Engineer: Which surface of the target does this antibody Fv cover?

Analyst: A patch of loops and strands on an acyltransferase from Gammaproteobacteria, mixing hydrophobic and charged side chains. All structures and binding outcomes here are predictions, with no measured affinities behind them.

Engineer: The target sequence is MSNVTIYSETSITVGDNTLLGAGVKIWDTDFHSLDAKIRMTPGDRGVSAAISIGKNCFIGAGSMILKGVSIGDNAVIGAGSVVAKDVPDNEVWAGNPCRFIKKICP

The starting binder is VH: QVQLQQSGTELKKPGASVKISCKATGYTYSNDIDEWIKQRPGHGLEWIGEILPLLGITNYNENFKGKATFTANTSSNTVYMQLSSLTSEDSAVYYCARDTNDVPIGYWGQGTLVTVSA VL: DIVMTQSQKFMSTSVGDRVSVTCKASQNIYDHLAWYQEKPGQSPKTLIYSASKRFSGVPDRFTGSASGTDFTLTITNVQSEDLAEYFCQQHSNLPGTFGGGTKLEIK

Predicted starting complex, target first:
Amino acid sequence: MSNVTIYSETSITVGDNTLLGAGVKIWDTDFHSLDAKIRMTPGDRGVSAAISIGKNCFIGAGSMILKGVSIGDNAVIGAGSVVAKDVPDNEVWAGNPCRFIKKICP
Amino acid sequence: QVQLQQSGTELKKPGASVKISCKATGYTYSNDIDEWIKQRPGHGLEWIGEILPLLGITNYNENFKGKATFTANTSSNTVYMQLSSLTSEDSAVYYCARDTNDVPIGYWGQGTLVTVSA
Amino acid sequence: DIVMTQSQKFMSTSVGDRVSVTCKASQNIYDHLAWYQEKPGQSPKTLIYSASKRFSGVPDRFTGSASGTDFTLTITNVQSEDLAEYFCQQHSNLPGTFGGGTKLEIK
């Protein structure tokens, strides 16, 4: 088993034929507040925002996809990447935080 | 709208260090990436590096490794840049800037003038 | 590092004119180019990202375009408040390098 972790507070969608590498983490929440004082209260909540991953994507092993990210169709995420921003269709992104590498020609 | 408020003008002697703050107010997003830019008259603009405060991830321009250090206080929506071992070459206006979800740099701070003189 | 060249350091124009500021990349950066405006006494503001997309609140008289590694910021119906220095920056490769700037004067 690839040890993919998906935890959803709101919504995580993954399009057809998208491949998730081993150890990929997809979390649509911060889990807890970034404010230390609020974390010590019963009302502690992290910010949540939906994740959308398109069709025919390849998400490289060990990558993390943060809340609110939209990844376009046919995108490729390099192994070990942290995806903090939207990734357009037909692009390769990699890094920590990930950034554009090149366009994919259909 | 995001507003980035930087700390005020700094006057320093060679060999000292300085720490510049950049506080974000208005609509903020925990995934946002903050960037730092140096502006010297006659030398244009230089990218110093970036920080993702949520995870404490930093990337530095090779030319500024060992010179600049980024830290963040996520509870106060504030990032910091410390410049060490100051020389006259470090005299500049320094900007913080913030990426948004789909825009590389969307918002700029007002700038902080650092002057290094004997 | 990718070198971004703005060959014209100064340009002069009149209210109502059309003007183009150019920026050339030393290698392919696809559409990963931004334009910034720095008015006198103010910090830079983002005008254009992804070579051609206007940032929020930017008037439609500012347009960005690209041909290969040549990038153009076009200002139509120039206004007196467009007096500024204009910078390009590439975001394709680290470090994200800037052009040297073009100062636009309004007569």
């Amino acid at each position: 088993m690839s040890n993919v972790t998906i935890y959803s507070e709101t919504s995580i969608t993954v399009g057809d034929n998208t491949l998730l590498g081993a150890g990929v983490k997809i979390w649509d929440t911060d889990f807890h507040s970034l404010d230390a004082k609020i974390r010590m209260t019963p009302g502690d909540r992290g910010v949540s925002a939906a994740i959308s991953i398109g069709k025919n994507c390849f998400i490289g092993a060990g990558s993390m996809i943060l809340k609110g990210v939209s990844i376009g169709d046919n995108a490729v995420i390099g192994a070990g990447s942290v995806v903090a921003k939207d990734v357009p269709d037909n692009e390769v992104w990699a890094g920590n935080p990930c950034r554009f590498i090149k366009k994919i020609c259909p | 709208q995001v507003q980035l408020q930087q700390s005020g003008t700094e006057l320093k002697k060679p060999g000292a260090s300085v720490k510049i703050s950049c506080k974000a107010t208005g609509y903020t997003y925990s995934n946002d990436i903050d960037e730092w830019i140096k502006q010297r008259p006659g030398h244009g603009l230089e990218w110093i590096g970036e920080i993702l405060p949520l995870l404490g991830i930093t990337n530095y321009n090779e030319n500024f490794k060992g010179k600049a250090t980024f830290t963040a206080n996520t509870s106060s929506n504030t990032v910091y840049m410390q410049l060490s071992s100051l020389t006259s070459e470090d005299s500049a206006v320094y900007y913080c800037a913030r990426d948004t979800n789909d825009v590389p740099i969307g918002y700029w701070g007002q700038g902080t003038l650092v002057t290094v003189s004997a | 590092d990718i070198v971004m060249t703005q060959s014209q350091k100064f340009m002069s124009t009149s209210v109502g004119d059309r003007v183009s500021v150019t920026c050339k990349a030393s290698q392919n950066i696809y559409d990963h180019l931004a334009w910034y405006q720095e008015k006198p006494g103010q910090s830079p503001k983002t005008l254009i990202y992804s070579a051609s997309k206007r940032f929020s609140g930017v008037p439609d008289r500012f347009t960005g375009s690209a041909s290969g590694t040549d990038f153009t910021l076009t200002i139509t119906n120039v206004q007196s408040e467009d007096l500024a220095e204009y910078f390009c920056q590439q975001h394709s490769n680290l470090p994200g390098t800037f052009g040297g700037g073009t100062k636009l004067e309004i007569k």

Numbering runs sequentially along each chain, and residues not marked VH or VL are the target's. Imagine a candidate with VH E to K at position 50 and I to Q at position 57. How does its affinity compare?

Analyst: Predicted affinity is lower. In CDR-H2, VH K50 loses the salt bridge to R99, and VH Q57 no longer packs against V82. Facing arginine with a positive charge and valine with a polar group could both cost something.

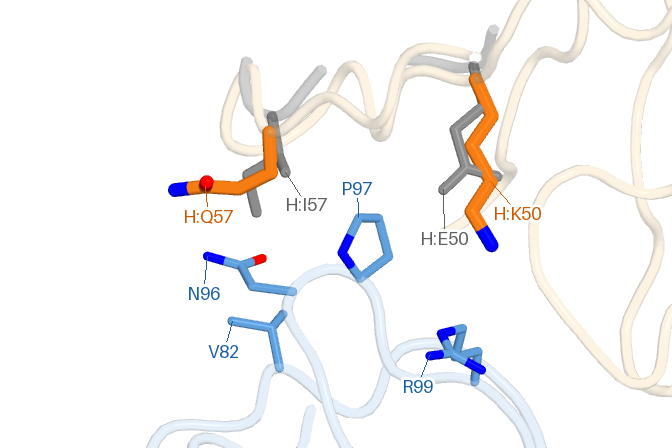
VH E to K at position 50 and I to Q at position 57 near V82, N96, P97 and R99, with old side chains gray, new ones orange and target residues blue. The close-ups each come from a single predicted structure, whose polar contacts are dashed; the text counts only contacts that most of the models share.

Engineer: Do VH L to I at position 54 and D to G at position 99 undermine the baseline?

Analyst: Yes, predicted binding weakens. VH L54 rests against L34, which isoleucine only grazes, and glycine removes the CDR-H3 salt bridge to K85. Either loss may be responsible.

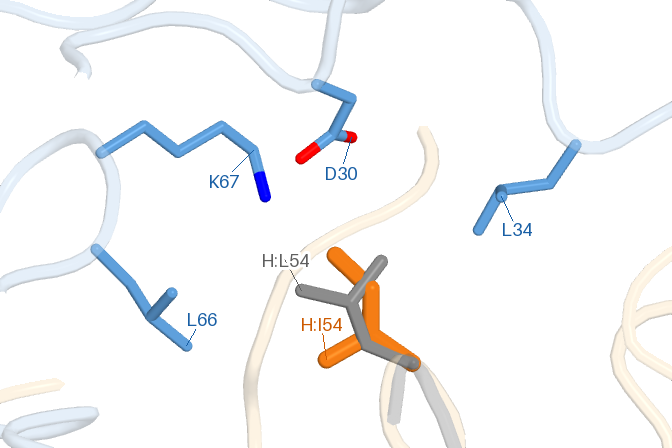
VH L to I at position 54, near D30, L34, L66 and K67.

Engineer: What happens with VH I to L at position 57 and VL S to A at position 92?

Analyst: Predicted binding increases, making this the baseline. VH L57 keeps V82 and N96 but lets go of P97. In CDR-L3, VL A92 packs against F100, which serine hardly reaches. A small nonpolar group plausibly suits that ring, though the mutations' contributions can't be separated.

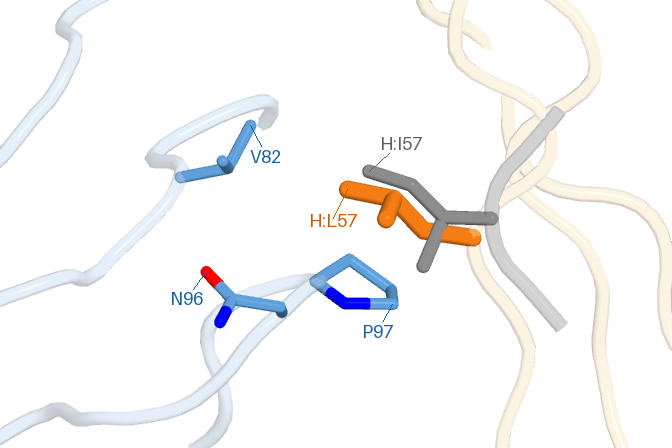
VH I to L at position 57, beside V82, N96 and P97.

Engineer: Do VH D to T at position 102 and VL L to F at position 33 help or hurt?

Analyst: They help in the prediction, and both carry forward. VH D102 sits close to the like-charged D86, whereas threonine packs against it, probably relieving repulsion. VL position 33 has no stable target contact either way.

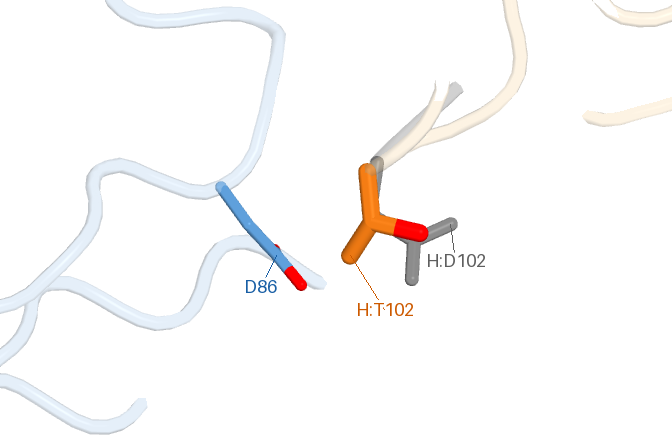
VH D to T at position 102, beside D86.

Engineer: How is binding affected by VH S to T at position 30 and L to Q at position 52?

Analyst: Negatively, as modelled. VH T30 retains hydrogen bonds to D30 and K67 and adds packing against L34. VH Q52 largely loses leucine's hold on A84 and P97, so a polar group on that nonpolar patch is the likelier problem.

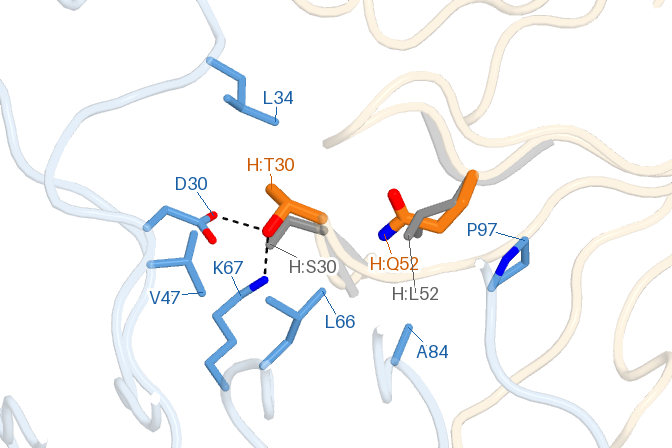
VH S to T at position 30 and L to Q at position 52, near D30, L34, K67, A84 and P97.

Engineer: Do VH E to Y at position 50 and VL H to Q at position 32 improve or worsen binding?

Analyst: Neither; the prediction is about level, so the baseline stays. VH Y50 trades the R99 salt bridge for packing against P97. In CDR-L1, VL Q32 keeps F100 but loses the hydrogen bond to E91. A new salt bridge from VL D31 to K103 may help compensate.

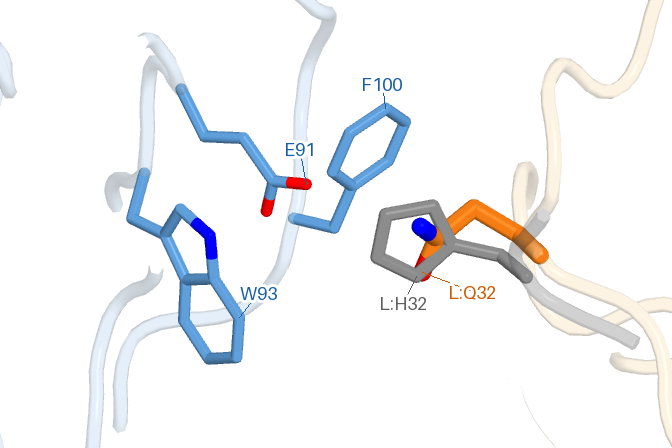
VL H to Q at position 32, near E91, W93 and F100.

Engineer: How would VH D to T at position 99 and N to Y at position 101 compare?

Analyst: Expected affinity is lower. VH Y101 packs against G68 and K85 but loses the hydrogen bond to the G68 backbone. VH T99 gives up the K85 salt bridge, as glycine does, suggesting that this acid matters.

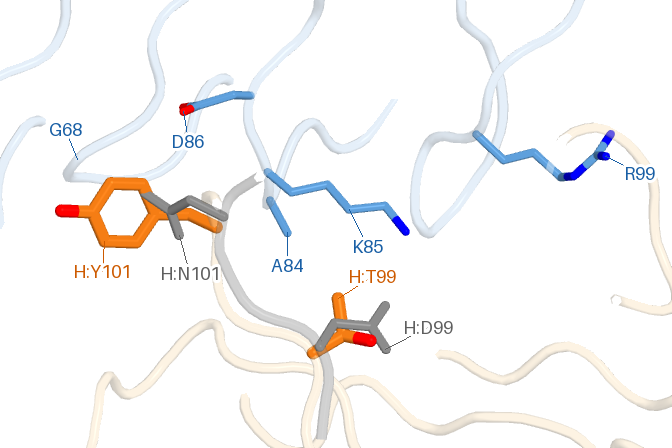
VH D to T at position 99 and N to Y at position 101, near G68, K85 and D86.

Engineer: Do VH D to M at position 34 and P to D at position 104 undermine the baseline?

Analyst: No, they build on its predicted binding, and both are kept. VH P104 only brushes K85, while aspartate forms salt bridges with K85 and R99. That charge match is a plausible explanation, although VH M34, without steady target contact, could act indirectly.

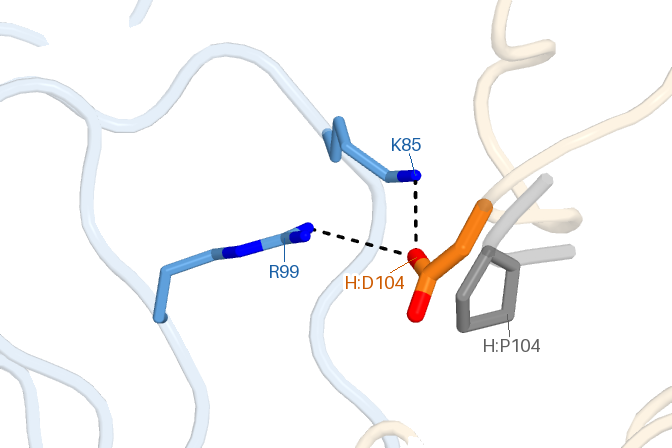
VH P to D at position 104, beside K85 and R99.

Engineer: What happens with VH N to K at position 101 and VL F back to L at position 33?

Analyst: Computed binding stays put, and so does the baseline. VH K101 preserves the hydrogen bonds to the G68 and D86 backbones and adds a salt bridge to D86, without evident net benefit. VL position 33 still has no steady contact.

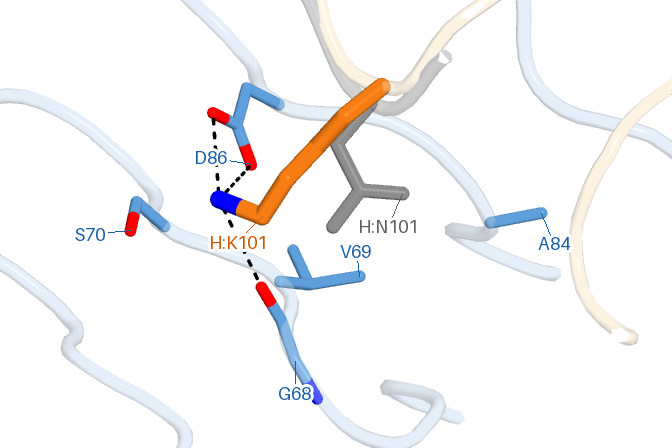
VH N to K at position 101, near G68 and D86.

Engineer: Do VH N to W at position 31 and N to E at position 101 help or hurt?

Analyst: They hurt predicted binding badly. In CDR-H1, VH N31 packs against L66 and A84 and hydrogen-bonds to K67 and the A84 backbone. Tryptophan replaces all that with packing against V47 and K67. VH E101 loses the G68 hydrogen bond and brings an acid near D86, which may compound the damage.

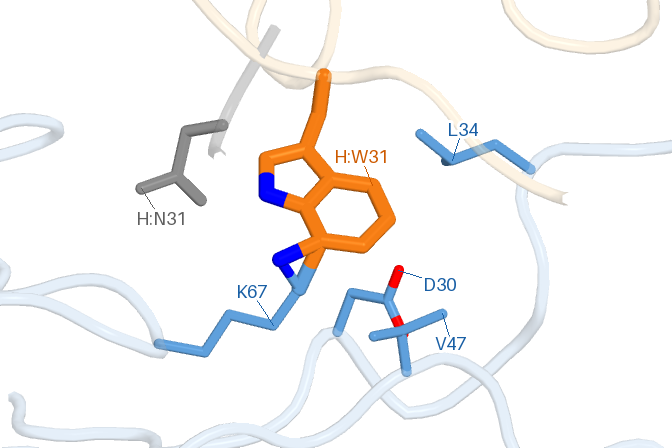
VH N to W at position 31, near D30, L34, V47 and K67, with the old binder laid onto the new pose.

Engineer: How is binding affected by VL H to F at position 32 and L to V at position 94?

Analyst: Very negatively, in the prediction. VL V94 still packs against R99 and VL F32 against F100, but the E91 hydrogen bond goes. Glutamine loses it too with no overall penalty, so that alone seems insufficient. Elsewhere, VH contacts with L34 fall away, hinting at a shifted pose.

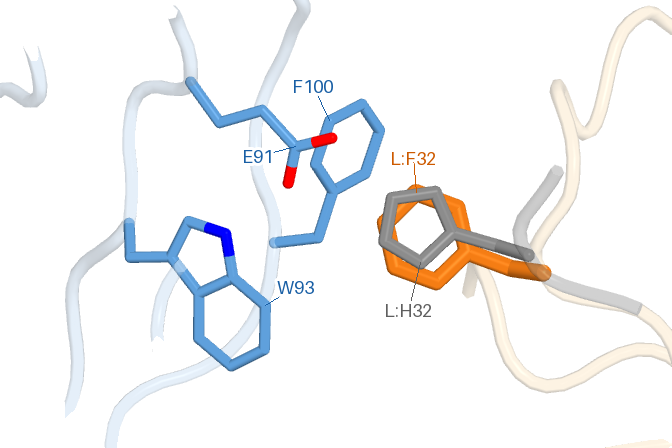
VL H to F at position 32, near E91, W93 and F100.

Engineer: Does VH V to F at position 103, with VL H to F at position 32, improve or worsen binding?

Analyst: It worsens predicted binding sharply. VH F103 loses valine's backbone hydrogen bond to K85, and VL F32 again lacks the bond to E91. The recurring VL mutation becomes a suspect.

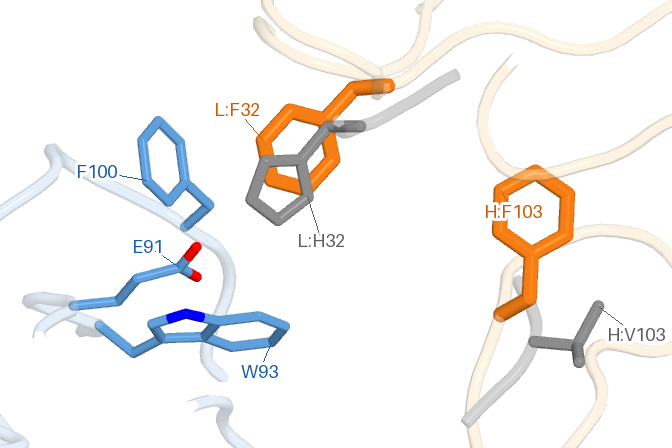
VL H to F at position 32, with E91, W93 and F100.

Engineer: How does VH T to R at position 102, with VL H to F at position 32, compare?

Analyst: Predicted affinity is far lower. VH R102 keeps the packing against D86 and adds a salt bridge, yet E91 again loses its partner. VL F32 is common to these large drops and is their likeliest cause, though it never appears alone.

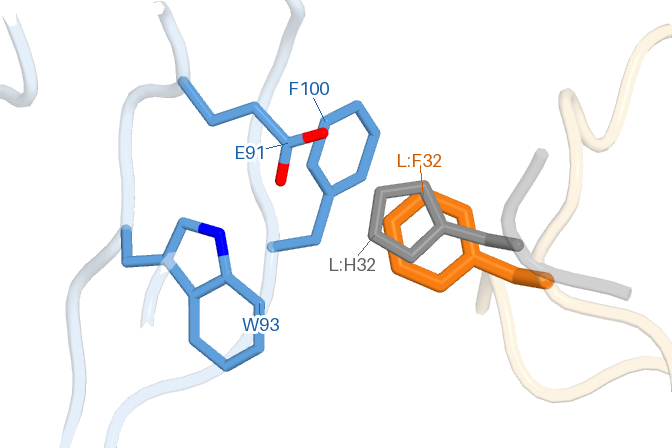
VL H to F at position 32, beside E91, W93 and F100.

Engineer: Do VH L to A at position 57 and VL H to Y at position 32 undermine the baseline?

Analyst: Yes, modelled binding falls. VH A57 no longer reaches V82. VL Y32 keeps the E91 hydrogen bond and F100 contact and adds packing against E91 and W93, but the VH framework loses its hold on L34. A larger ring may displace the binder, with tyrosine's hydroxyl perhaps softening the cost.

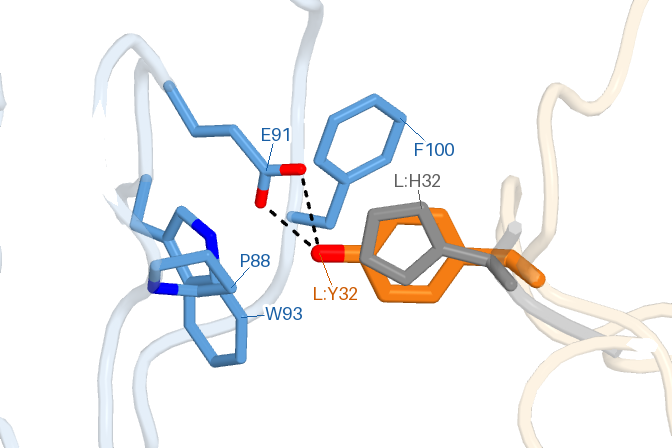
VL H to Y at position 32, near P88, E91, W93 and F100.

Engineer: What happens with VH E to D at position 50 and T to D at position 100?

Analyst: Predicted binding decreases. VH D50 loses the R99 salt bridge, apparently being too short, and unlike tyrosine gains no packing in return. VH D100, like threonine, only skims K85.

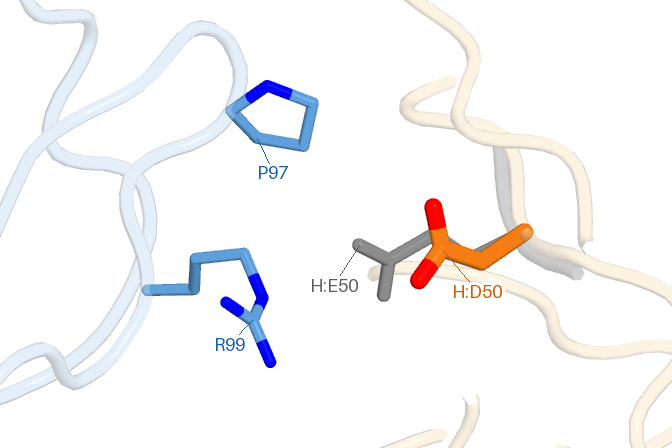
VH E to D at position 50, near P97 and R99.

Engineer: Which design comes out best?

Analyst: The one with VH M34, L57, T102 and D104, plus VL F33 and A92. Its predicted binding is far better than the start's, with moderate confidence in the modelled interface.

Its sequence is VH: QVQLQQSGTELKKPGASVKISCKATGYTYSNDIMEWIKQRPGHGLEWIGEILPLLGLTNYNENFKGKATFTANTSSNTVYMQLSSLTSEDSAVYYCARDTNTVDIGYWGQGTLVTVSA VL: DIVMTQSQKFMSTSVGDRVSVTCKASQNIYDHFAWYQEKPGQSPKTLIYSASKRFSGVPDRFTGSASGTDFTLTITNVQSEDLAEYFCQQHANLPGTFGGGTKLEIK

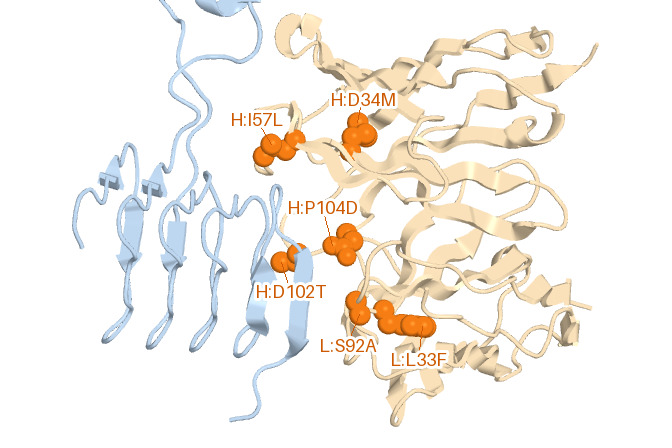
The final complex, with the target pale blue, the binder pale orange and side chains that differ from the start as orange spheres.

Engineer: What does this target want from a binder?

Analyst: The predictions favor acids facing K85 and R99, at VH D99, D104 and E50, and a neutral VH T102 beside D86. They favor leucines at VH positions 52, 54 and 57, covering A84, P97, L34 and V82. Compact polar VH N31 and N101 supply hydrogen bonds to the target's backbone, though lysine seems tolerated at the latter. Around F100, they favor a small nonpolar VL A92 and a modestly sized polar residue such as VL H32.

They argue against larger rings at VL position 32, especially phenylalanine, bulk at VH position 31, acids beside D86, and shortened or polar replacements for the CDR-H2 leucines. Since most mutations come paired, each individual preference remains an inference.